# Side-chain replacements in a minibinder for an Enterococcus putative HNHc nuclease

The target is a putative HNHc nuclease from Enterococcus.

Target sequence: RFIDPRRFTVQQRNFIYALIGDIFIDTGMPTDFWKEFFYFRFEGVTGRKISLKDESSTTVSDANILANIILDFIFEHDIPFKNGYEILPQNEQYFFYKCLTNRVCCSCGKKNADIHHVDSVGMGNNRKKINNSGRRFMALCRECHTKIHVEGFTTFTTKRKLTAVVLKDSDLKRLGLNIIE

Starting minibinder: MREEFKKILLEFFEKNAKYLTDKQQKWFKKPIKYFVKHATNDDQFDRFFKFFKKLIEEFKKKKK

In silico complex, binder last:
Amino acid sequence: RFIDPRRFTVQQRNFIYALIGDIFIDTGMPTDFWKEFFYFRFEGVTGRKISLKDESSTTVSDANILANIILDFIFEHDIPFKNGYEILPQNEQYFFYKCLTNRVCCSCGKKNADIHHVDSVGMGNNRKKINNSGRRFMALCRECHTKIHVEGFTTFTTKRKLTAVVLKDSDLKRLGLNIIE
Amino acid sequence: MREEFKKILLEFFEKNAKYLTDKQQKWFKKPIKYFVKHATNDDQFDRFFKFFKKLIEEFKKKKK
Repeated sequence: RFIDPRRFTVQQRNFIYALIGDIFIDTGMPTDFWKEFFYFRFEGVTGRKISLKDESSTTVSDANILANIILDFIFEHDIPFKNGYEILPQNEQYFFYKCLTNRVCCSCGKKNADIHHVDSVGMGNNRKKINNSGRRFMALCRECHTKIHVEGFTTFTTKRKLTAVVLKDSDLKRLGLNIIE
Repeated sequence: MREEFKKILLEFFEKNAKYLTDKQQKWFKKPIKYFVKHATNDDQFDRFFKFFKKLIEEFKKKKK
């Protein structure tokens, strides 16, 4: 087993607690209830106990597993989330991936989001032959898509702490996006 | 042993469900179902049952 030498970050802990907070708001069940449930699921998946106390030896990798377990629950049960998570961990990818695969706007949480192609295809260039492998995407509703067009990618994403992700070829196919092979 | 703890947890929930709203009952059941399916030892069952008792007492206080 690979052992990650990095201790989890304050940003990871804050993100996990923010996710649990959103579940509390929607369900009415206390955050301690959800913490016990998700920590138990972590034990089921990994065979290890987890703690987010300052003294714990919990790694970046384990905190990511825990966050992903909670994110899976949120998307499975359509738990609403607030406009953007102000405290996203550095290099957060899984949240934005889940938004894409579930077509949920990563900015505002609206359903039936469009798949926004972030890297310019070269406006006025040949769009028919575009290979989407290696390109970046983000899920945006029509309103947020208009905003990113008006404000520009950098301004829009920096203000809202959003990012775009590269999708695996299997996910591109499932979402109906072209792959040139 | 698993079936015995499942029965104990479900009976406890059923006896105390009146202290929960319908929405709370819905969400309370999901961890119970997952726990019953995946718990493997008495320590896990004891820990979870103690935790459920604590939560029900908190809801009883708020109902009164």

Every structure and every change in binding described here is a computer prediction, with no laboratory measurement behind it.

## Tyr34Gln + Phe35Tyr

The first variant changes neighboring aromatic residues in the binder's second helix, turning Tyr34 into glutamine and Phe35 into tyrosine. What they originally touch is unknown, because the starting design cannot be placed reliably on the target.

The variant is predicted to bind more weakly, so the starting sequence remains the working design. The new placement is uncertain too, leaving no contacts to explain the loss.

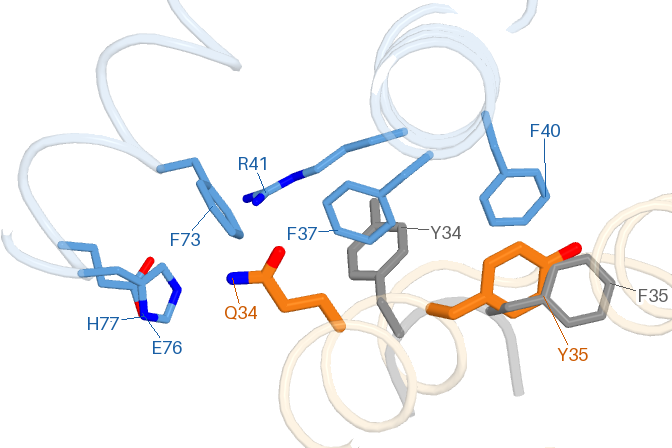
Tyr34Gln + Phe35Tyr, with the binder's old side chains in gray, its new ones in orange, and target residues including Phe37, Phe40 and Arg41 in blue. The close-ups each come from a single predicted structure, whose polar contacts are dashed; a bond that most other predictions lack is treated as absent in the text.

## Phe35Tyr

Here Phe35Tyr comes alone, adding a hydroxyl to a binder ring with no known partners. Predicted binding stays about the same, and the replacement is not kept.

The binding geometry is still unresolved, but the comparison is useful. Since tyrosine is tolerated at position 35, the previous loss probably comes from removing the Tyr34 ring, or from combining the two replacements.

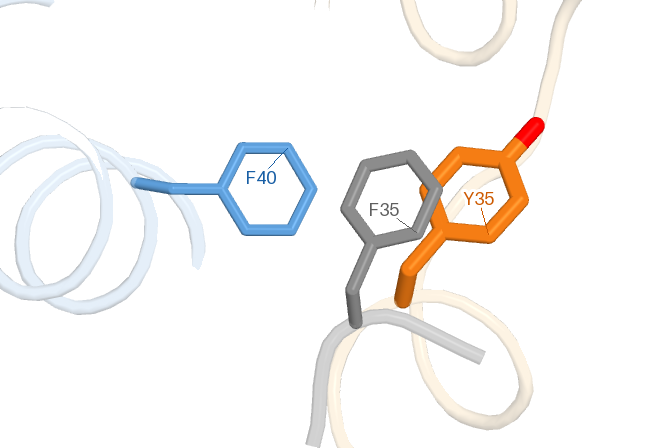
The binder's Phe35Tyr replacement, shown with target Phe40.

## Lys23His

Binder Lys23, early in the second helix and without established contacts, becomes histidine. The prediction is for weaker binding, so lysine stays.

The variant also lacks a dependable placement. Histidine is shorter than lysine and mostly uncharged at neutral pH, so lost reach or lost charge could be responsible.

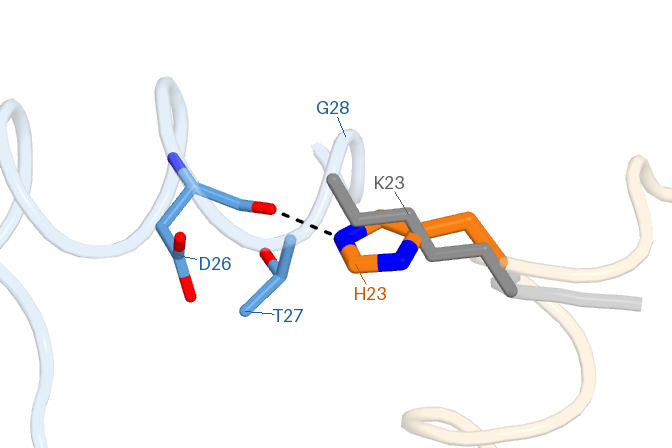
Lys23His on the binder, with target Asp26, Thr27 and Gly28.

## Gln24Glu + Phe48Met

This variant puts a negative charge at Gln24 in the binder's second helix and trades the Phe48 ring in its third for a flexible methionine. Neither original residue can be assigned a target partner.

Together they leave predicted binding essentially unchanged, and neither is carried forward. The complex remains uncertain. Both replacements may be harmless, or their effects may cancel.

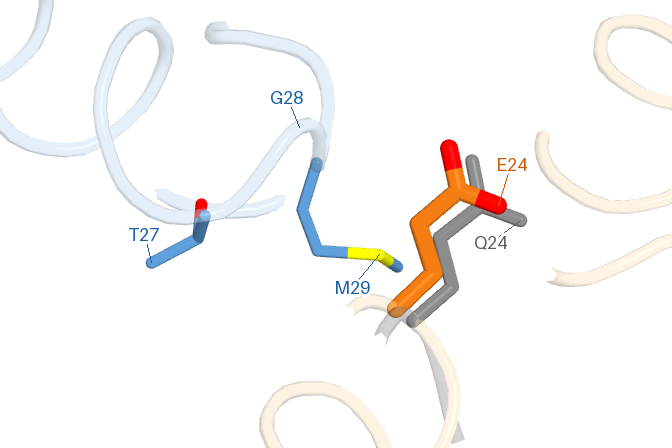
The binder's Gln24Glu replacement, with target Thr27, Gly28 and Met29.

## Ala39Gln + Arg47Lys

Ala39, in a binder loop, grows into glutamine, while Arg47 in the third helix becomes lysine. Their contacts in the working design are unknown.

The pair is predicted to bind more weakly and is dropped. No trustworthy arrangement emerges to explain why. Lysine keeps arginine's charge but offers fewer hydrogen bonds, and glutamine needs more room than alanine, so either could contribute.

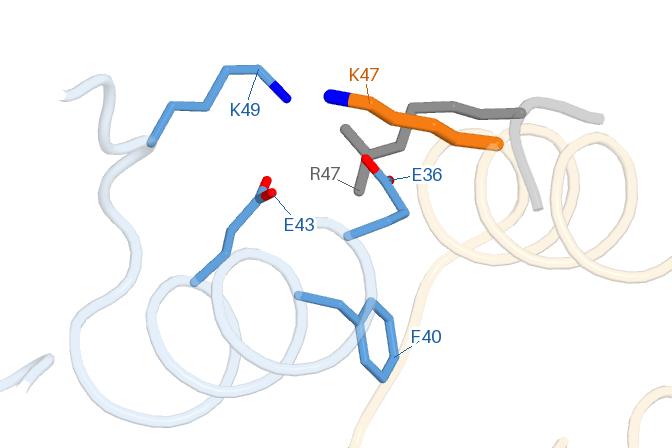
Arg47Lys on the binder, with target Glu36, Phe40, Glu43 and Lys49.

## Trp27Thr

In the binder's second helix, Trp27, whose partners are undetermined, gives way to the small, polar threonine. Weaker binding is predicted, and the working design keeps its tryptophan.

Thr27 cannot be located on the target with confidence. One plausible cause of the loss is that threonine offers much less surface to bury than tryptophan's double ring.

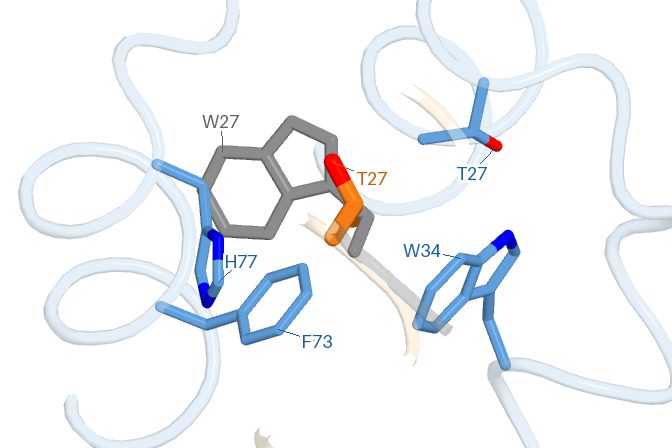
Trp27Thr, with the old binder overlaid on the new pose and target Thr27, Trp34, Phe73 and His77 drawn.

## Lys30Arg + Phe59Glu

Binder Lys30 in the second helix becomes arginine, and Phe59 in the third becomes glutamate. Neither starts with defined contacts.

This variant is expected to bind about as well as the working design and is set aside. Its position on the target is unsettled. One replacement preserves a charge and the other swaps a hydrophobic ring for an acid, but their separate effects are unknown.

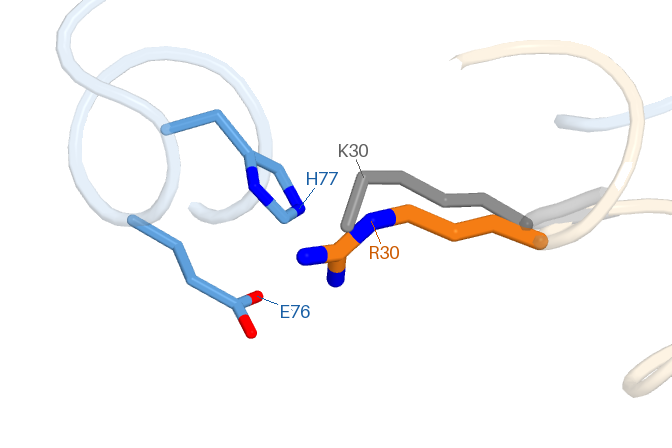
The binder's Lys30Arg replacement, with target Glu76 and His77.

## Phe48Val

Phe48, in the binder's third helix and with no assigned partner, shrinks to valine, which is still hydrophobic. Predicted binding hardly moves, and phenylalanine stays.

The variant has no clear binding mode either. An unchanged result between two poorly placed designs says little about whether the ring would matter in a well-formed interface.

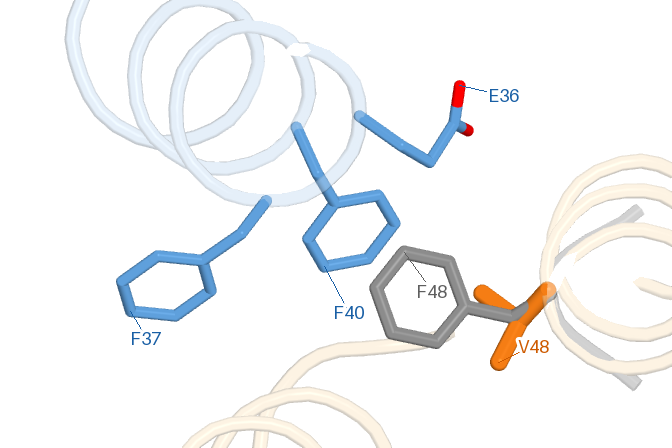
Phe48Val on the binder, with target Glu36, Phe37 and Phe40.

## Trp27Ala

Binder Trp27, its contacts still unknown, is cut back to alanine's single methyl group. The result is predicted to bind more weakly and is discarded.

There is no reliable interface to inspect. However, alanine suits helices well, so threonine's poor helix-forming tendency is unlikely to be the whole story at this position. The missing ring is the shared feature.

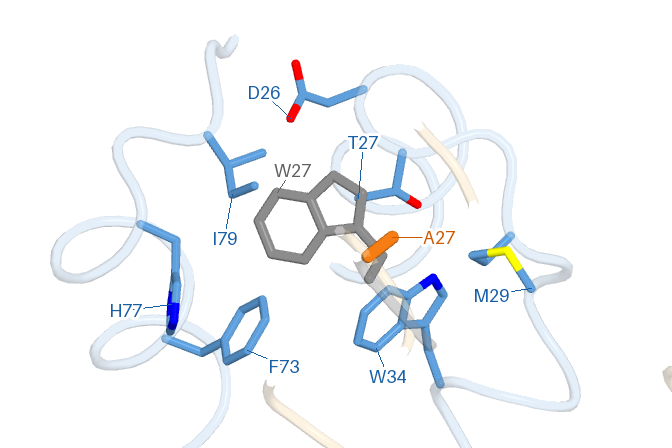
Trp27Ala on the binder, with target residues including Thr27, Trp34, Phe73 and His77.

## Trp27Val

Valine now takes the place of the same unplaced binder tryptophan, offering a branched, nonpolar side chain. Binding is again predicted to weaken, so Trp27 remains.

Valine's contacts are unresolved. It resembles threonine in shape but has no hydroxyl, which suggests that hydrophobic character in a small side chain is not enough here.

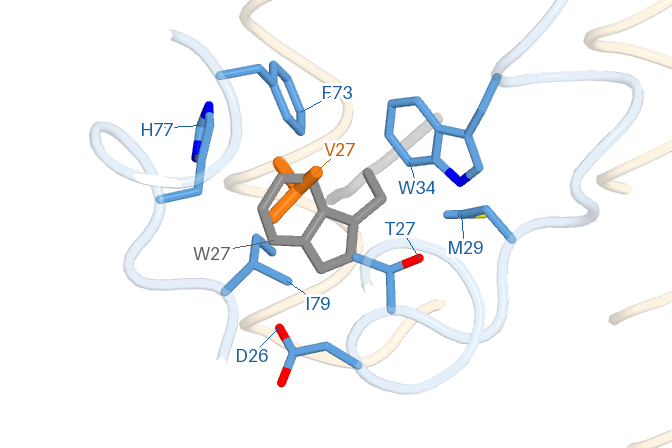
The binder's Trp27Val replacement, with target residues including Met29, Trp34, Phe73 and Ile79.

## Arg47Trp

Arg47 in the binder's third helix, with no established partner, trades its positive charge for tryptophan's large ring. The predicted strength of binding is about the same, and arginine is retained.

This time a contact can be described: Trp47 rests against target Glu36. The ring may gain some packing while giving up an attraction to that acidic part of the target. A definite contact does not by itself mean tighter predicted binding.

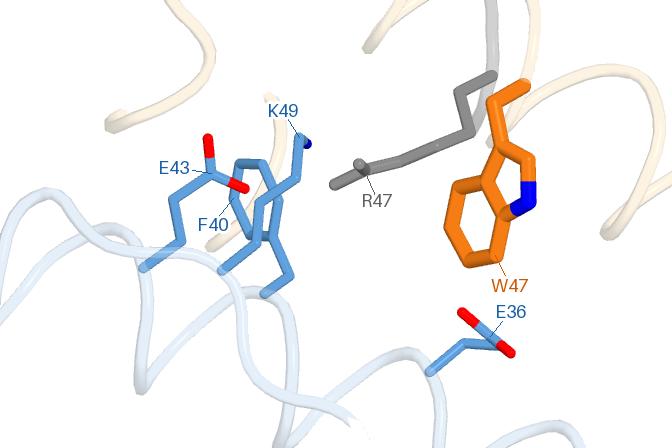
Arg47Trp on the binder, with target Glu36, Phe40, Glu43 and Lys49.

## Trp27Ser

Binder Trp27, still without defined neighbors on the target, becomes the small, polar serine. This variant is predicted to bind more weakly and is not kept.

Its placement is uncertain, but the pattern is consistent. Threonine, alanine, valine and serine differ in polarity and helix preference, yet all fall short of tryptophan. The simplest inference is that position 27 needs bulk, perhaps specifically an aromatic ring.

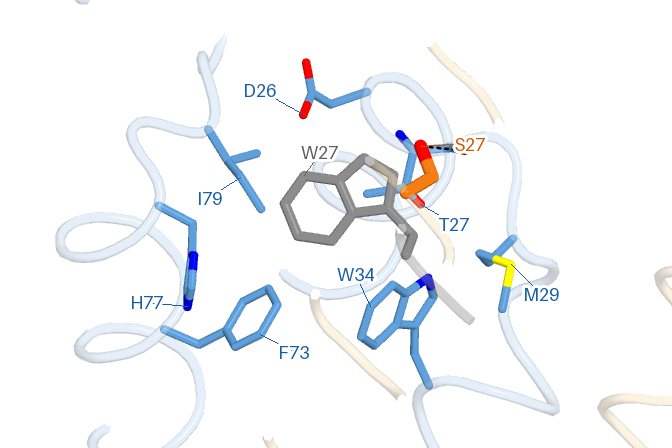
Trp27Ser on the binder, with target residues including Thr27, Trp34, Phe73 and His77.

## Pro31Thr + Glu58Gln

Pro31, within the binder's second helix, becomes threonine, and Glu58 in the third helix becomes the neutral glutamine. Neither original residue has known target contacts.

The variant is predicted to bind far more tightly, and it becomes the working design with both replacements.

The binder now has a defined position. Its Thr31 nestles against target Phe33, Trp34 and Phe37, an aromatic patch on a helix, while its Gln58 makes no consistent contact with the target. Proline lacks the backbone NH needed for a helical hydrogen bond and often kinks a helix, so removing it may let this one lie properly along the patch. That makes Pro31Thr the likelier cause, although no variant separates it from the charge change at position 58.

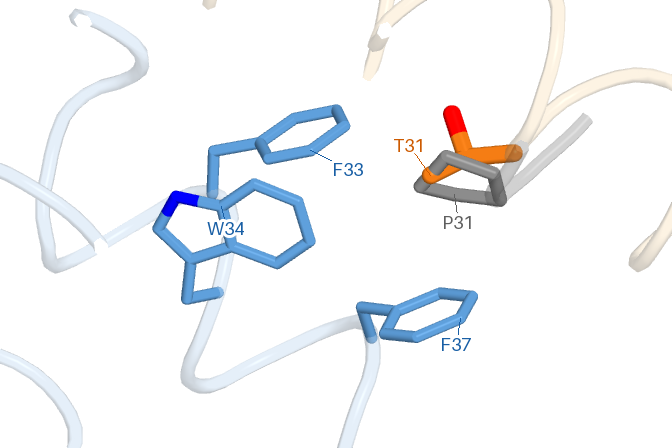
The binder's Pro31Thr replacement, with target Phe33, Trp34 and Phe37.

## Phe51Leu

Leucine replaces Phe51 in the binder's third helix, where the ring lies against target Asp32, Phe33 and Glu36. Tighter binding is predicted, and Leu51 joins the working design.

Leucine keeps the contacts with target Phe33 and Glu36 but no longer reaches Asp32. One helical turn away, binder Leu55 gains a contact with Met29 in a target loop. The smaller side chain may let the third helix settle more snugly, while leaving the acidic Asp32 more open to water.

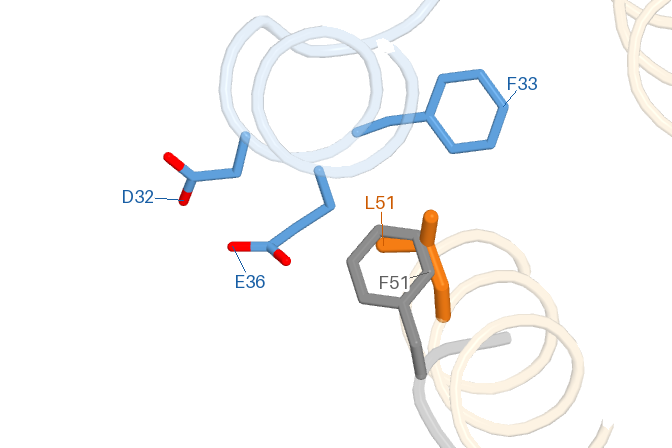
Phe51Leu on the binder, with target Asp32, Phe33 and Glu36.

## Phe28Tyr + Leu51Met

Binder Phe28, which leans on target Met29 from the second helix, becomes tyrosine. Binder Leu51, in contact with target Phe33 and Glu36, becomes methionine. Predicted binding is little changed, so the working design keeps Phe28 and Leu51.

The contacts do shift. Tyr28 only grazes target Met29, Met51 adds target Asp32 to leucine's partners, and binder Asp43 forms a salt bridge with target Lys49. Looser hydrophobic packing may offset gains elsewhere, but the paired result cannot show what each replacement contributes.

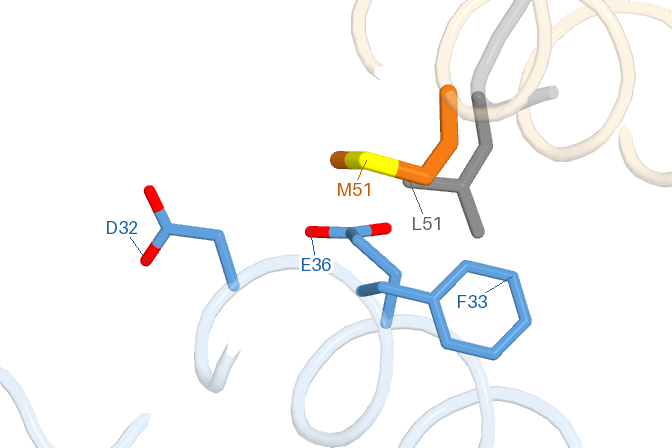
The binder's Leu51Met replacement, with target Asp32, Phe33 and Glu36.

## Lys30Trp

Lys30 in the binder's second helix, which only brushes target His77, becomes tryptophan. The variant is predicted to bind more tightly and takes over as the working design.

Trp30 lies against target Phe37, Phe73 and His77. Its broad ring probably covers aromatic surface that a slender, charged lysine leaves exposed. Arginine at this position made no evident difference earlier, though it came with another replacement and in a binder with no settled placement.

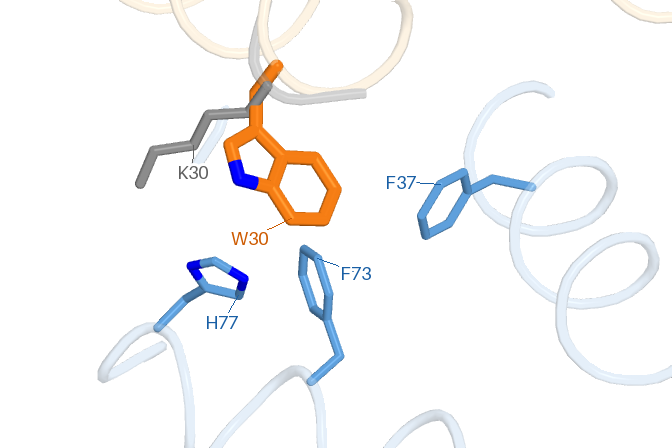
Lys30Trp on the binder, with target Phe37, Phe73 and His77.

## The resulting design: Lys30Trp + Pro31Thr + Phe51Leu + Glu58Gln

The best design overall is: MREEFKKILLEFFEKNAKYLTDKQQKWFKWTIKYFVKHATNDDQFDRFFKLFKKLIEQFKKKKK

It is predicted to bind far more tightly than the starting minibinder, and its interface is modelled with confidence.

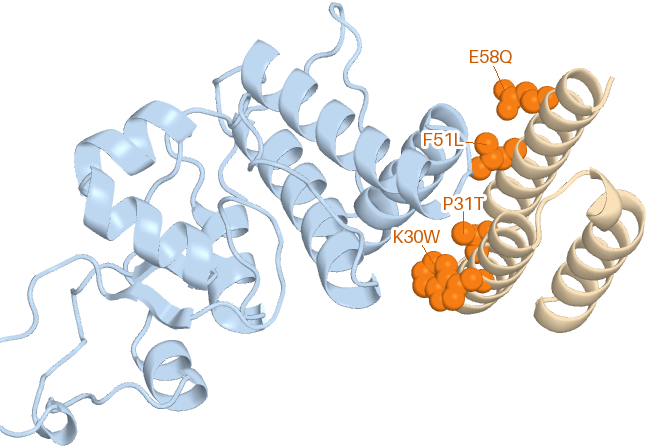
The whole final complex, with the target in pale blue, the binder in pale orange and the side chains that differ from the start as orange spheres.

## What this target wants from a binder

The predictions favor a helix that covers the target's aromatic surface with large rings set around a compact residue. Binder Thr31 fits against target Phe33, Trp34 and Phe37, and binder Trp30 spans target Phe37, Phe73 and His77. In the final complex, binder Trp27 meets target Thr27, Trp34, Phe73 and His77, which may explain in hindsight why its small replacements fare poorly. Binder Tyr34 lies against target Phe37, Phe40 and Arg41 and hydrogen bonds to that arginine. Binder Phe35, His38, Ala39 and Gln44 gather around target Phe40.

Hydrophobic side chains extend this core. From the binder's third helix, Phe48 meets target Phe37, while Leu51, Phe52 and Leu55 meet target Phe33. Leucine is favored over phenylalanine at position 51, so larger is not always better. The target's loop residues Met29 and Pro30 are covered by binder Phe28, Leu55 and Phe59 between them.

Long polar side chains suit the edges. Binder Lys23 and Gln24 hydrogen bond to the backbone of target Asp26 and Gly28, respectively. Binder Arg47 forms a salt bridge with target Glu43, although it also sits near the positive charge of target Lys49.

On the binder, the predictions argue against small residues at position 27 and histidine at 23. With less certainty, because the evidence comes from paired replacements, they also argue against proline at 31, glutamine at 34, and Ala39Gln + Arg47Lys. Above all, they favor a proline-free second helix with tryptophan at both 27 and 30, facing the target's aromatic residues.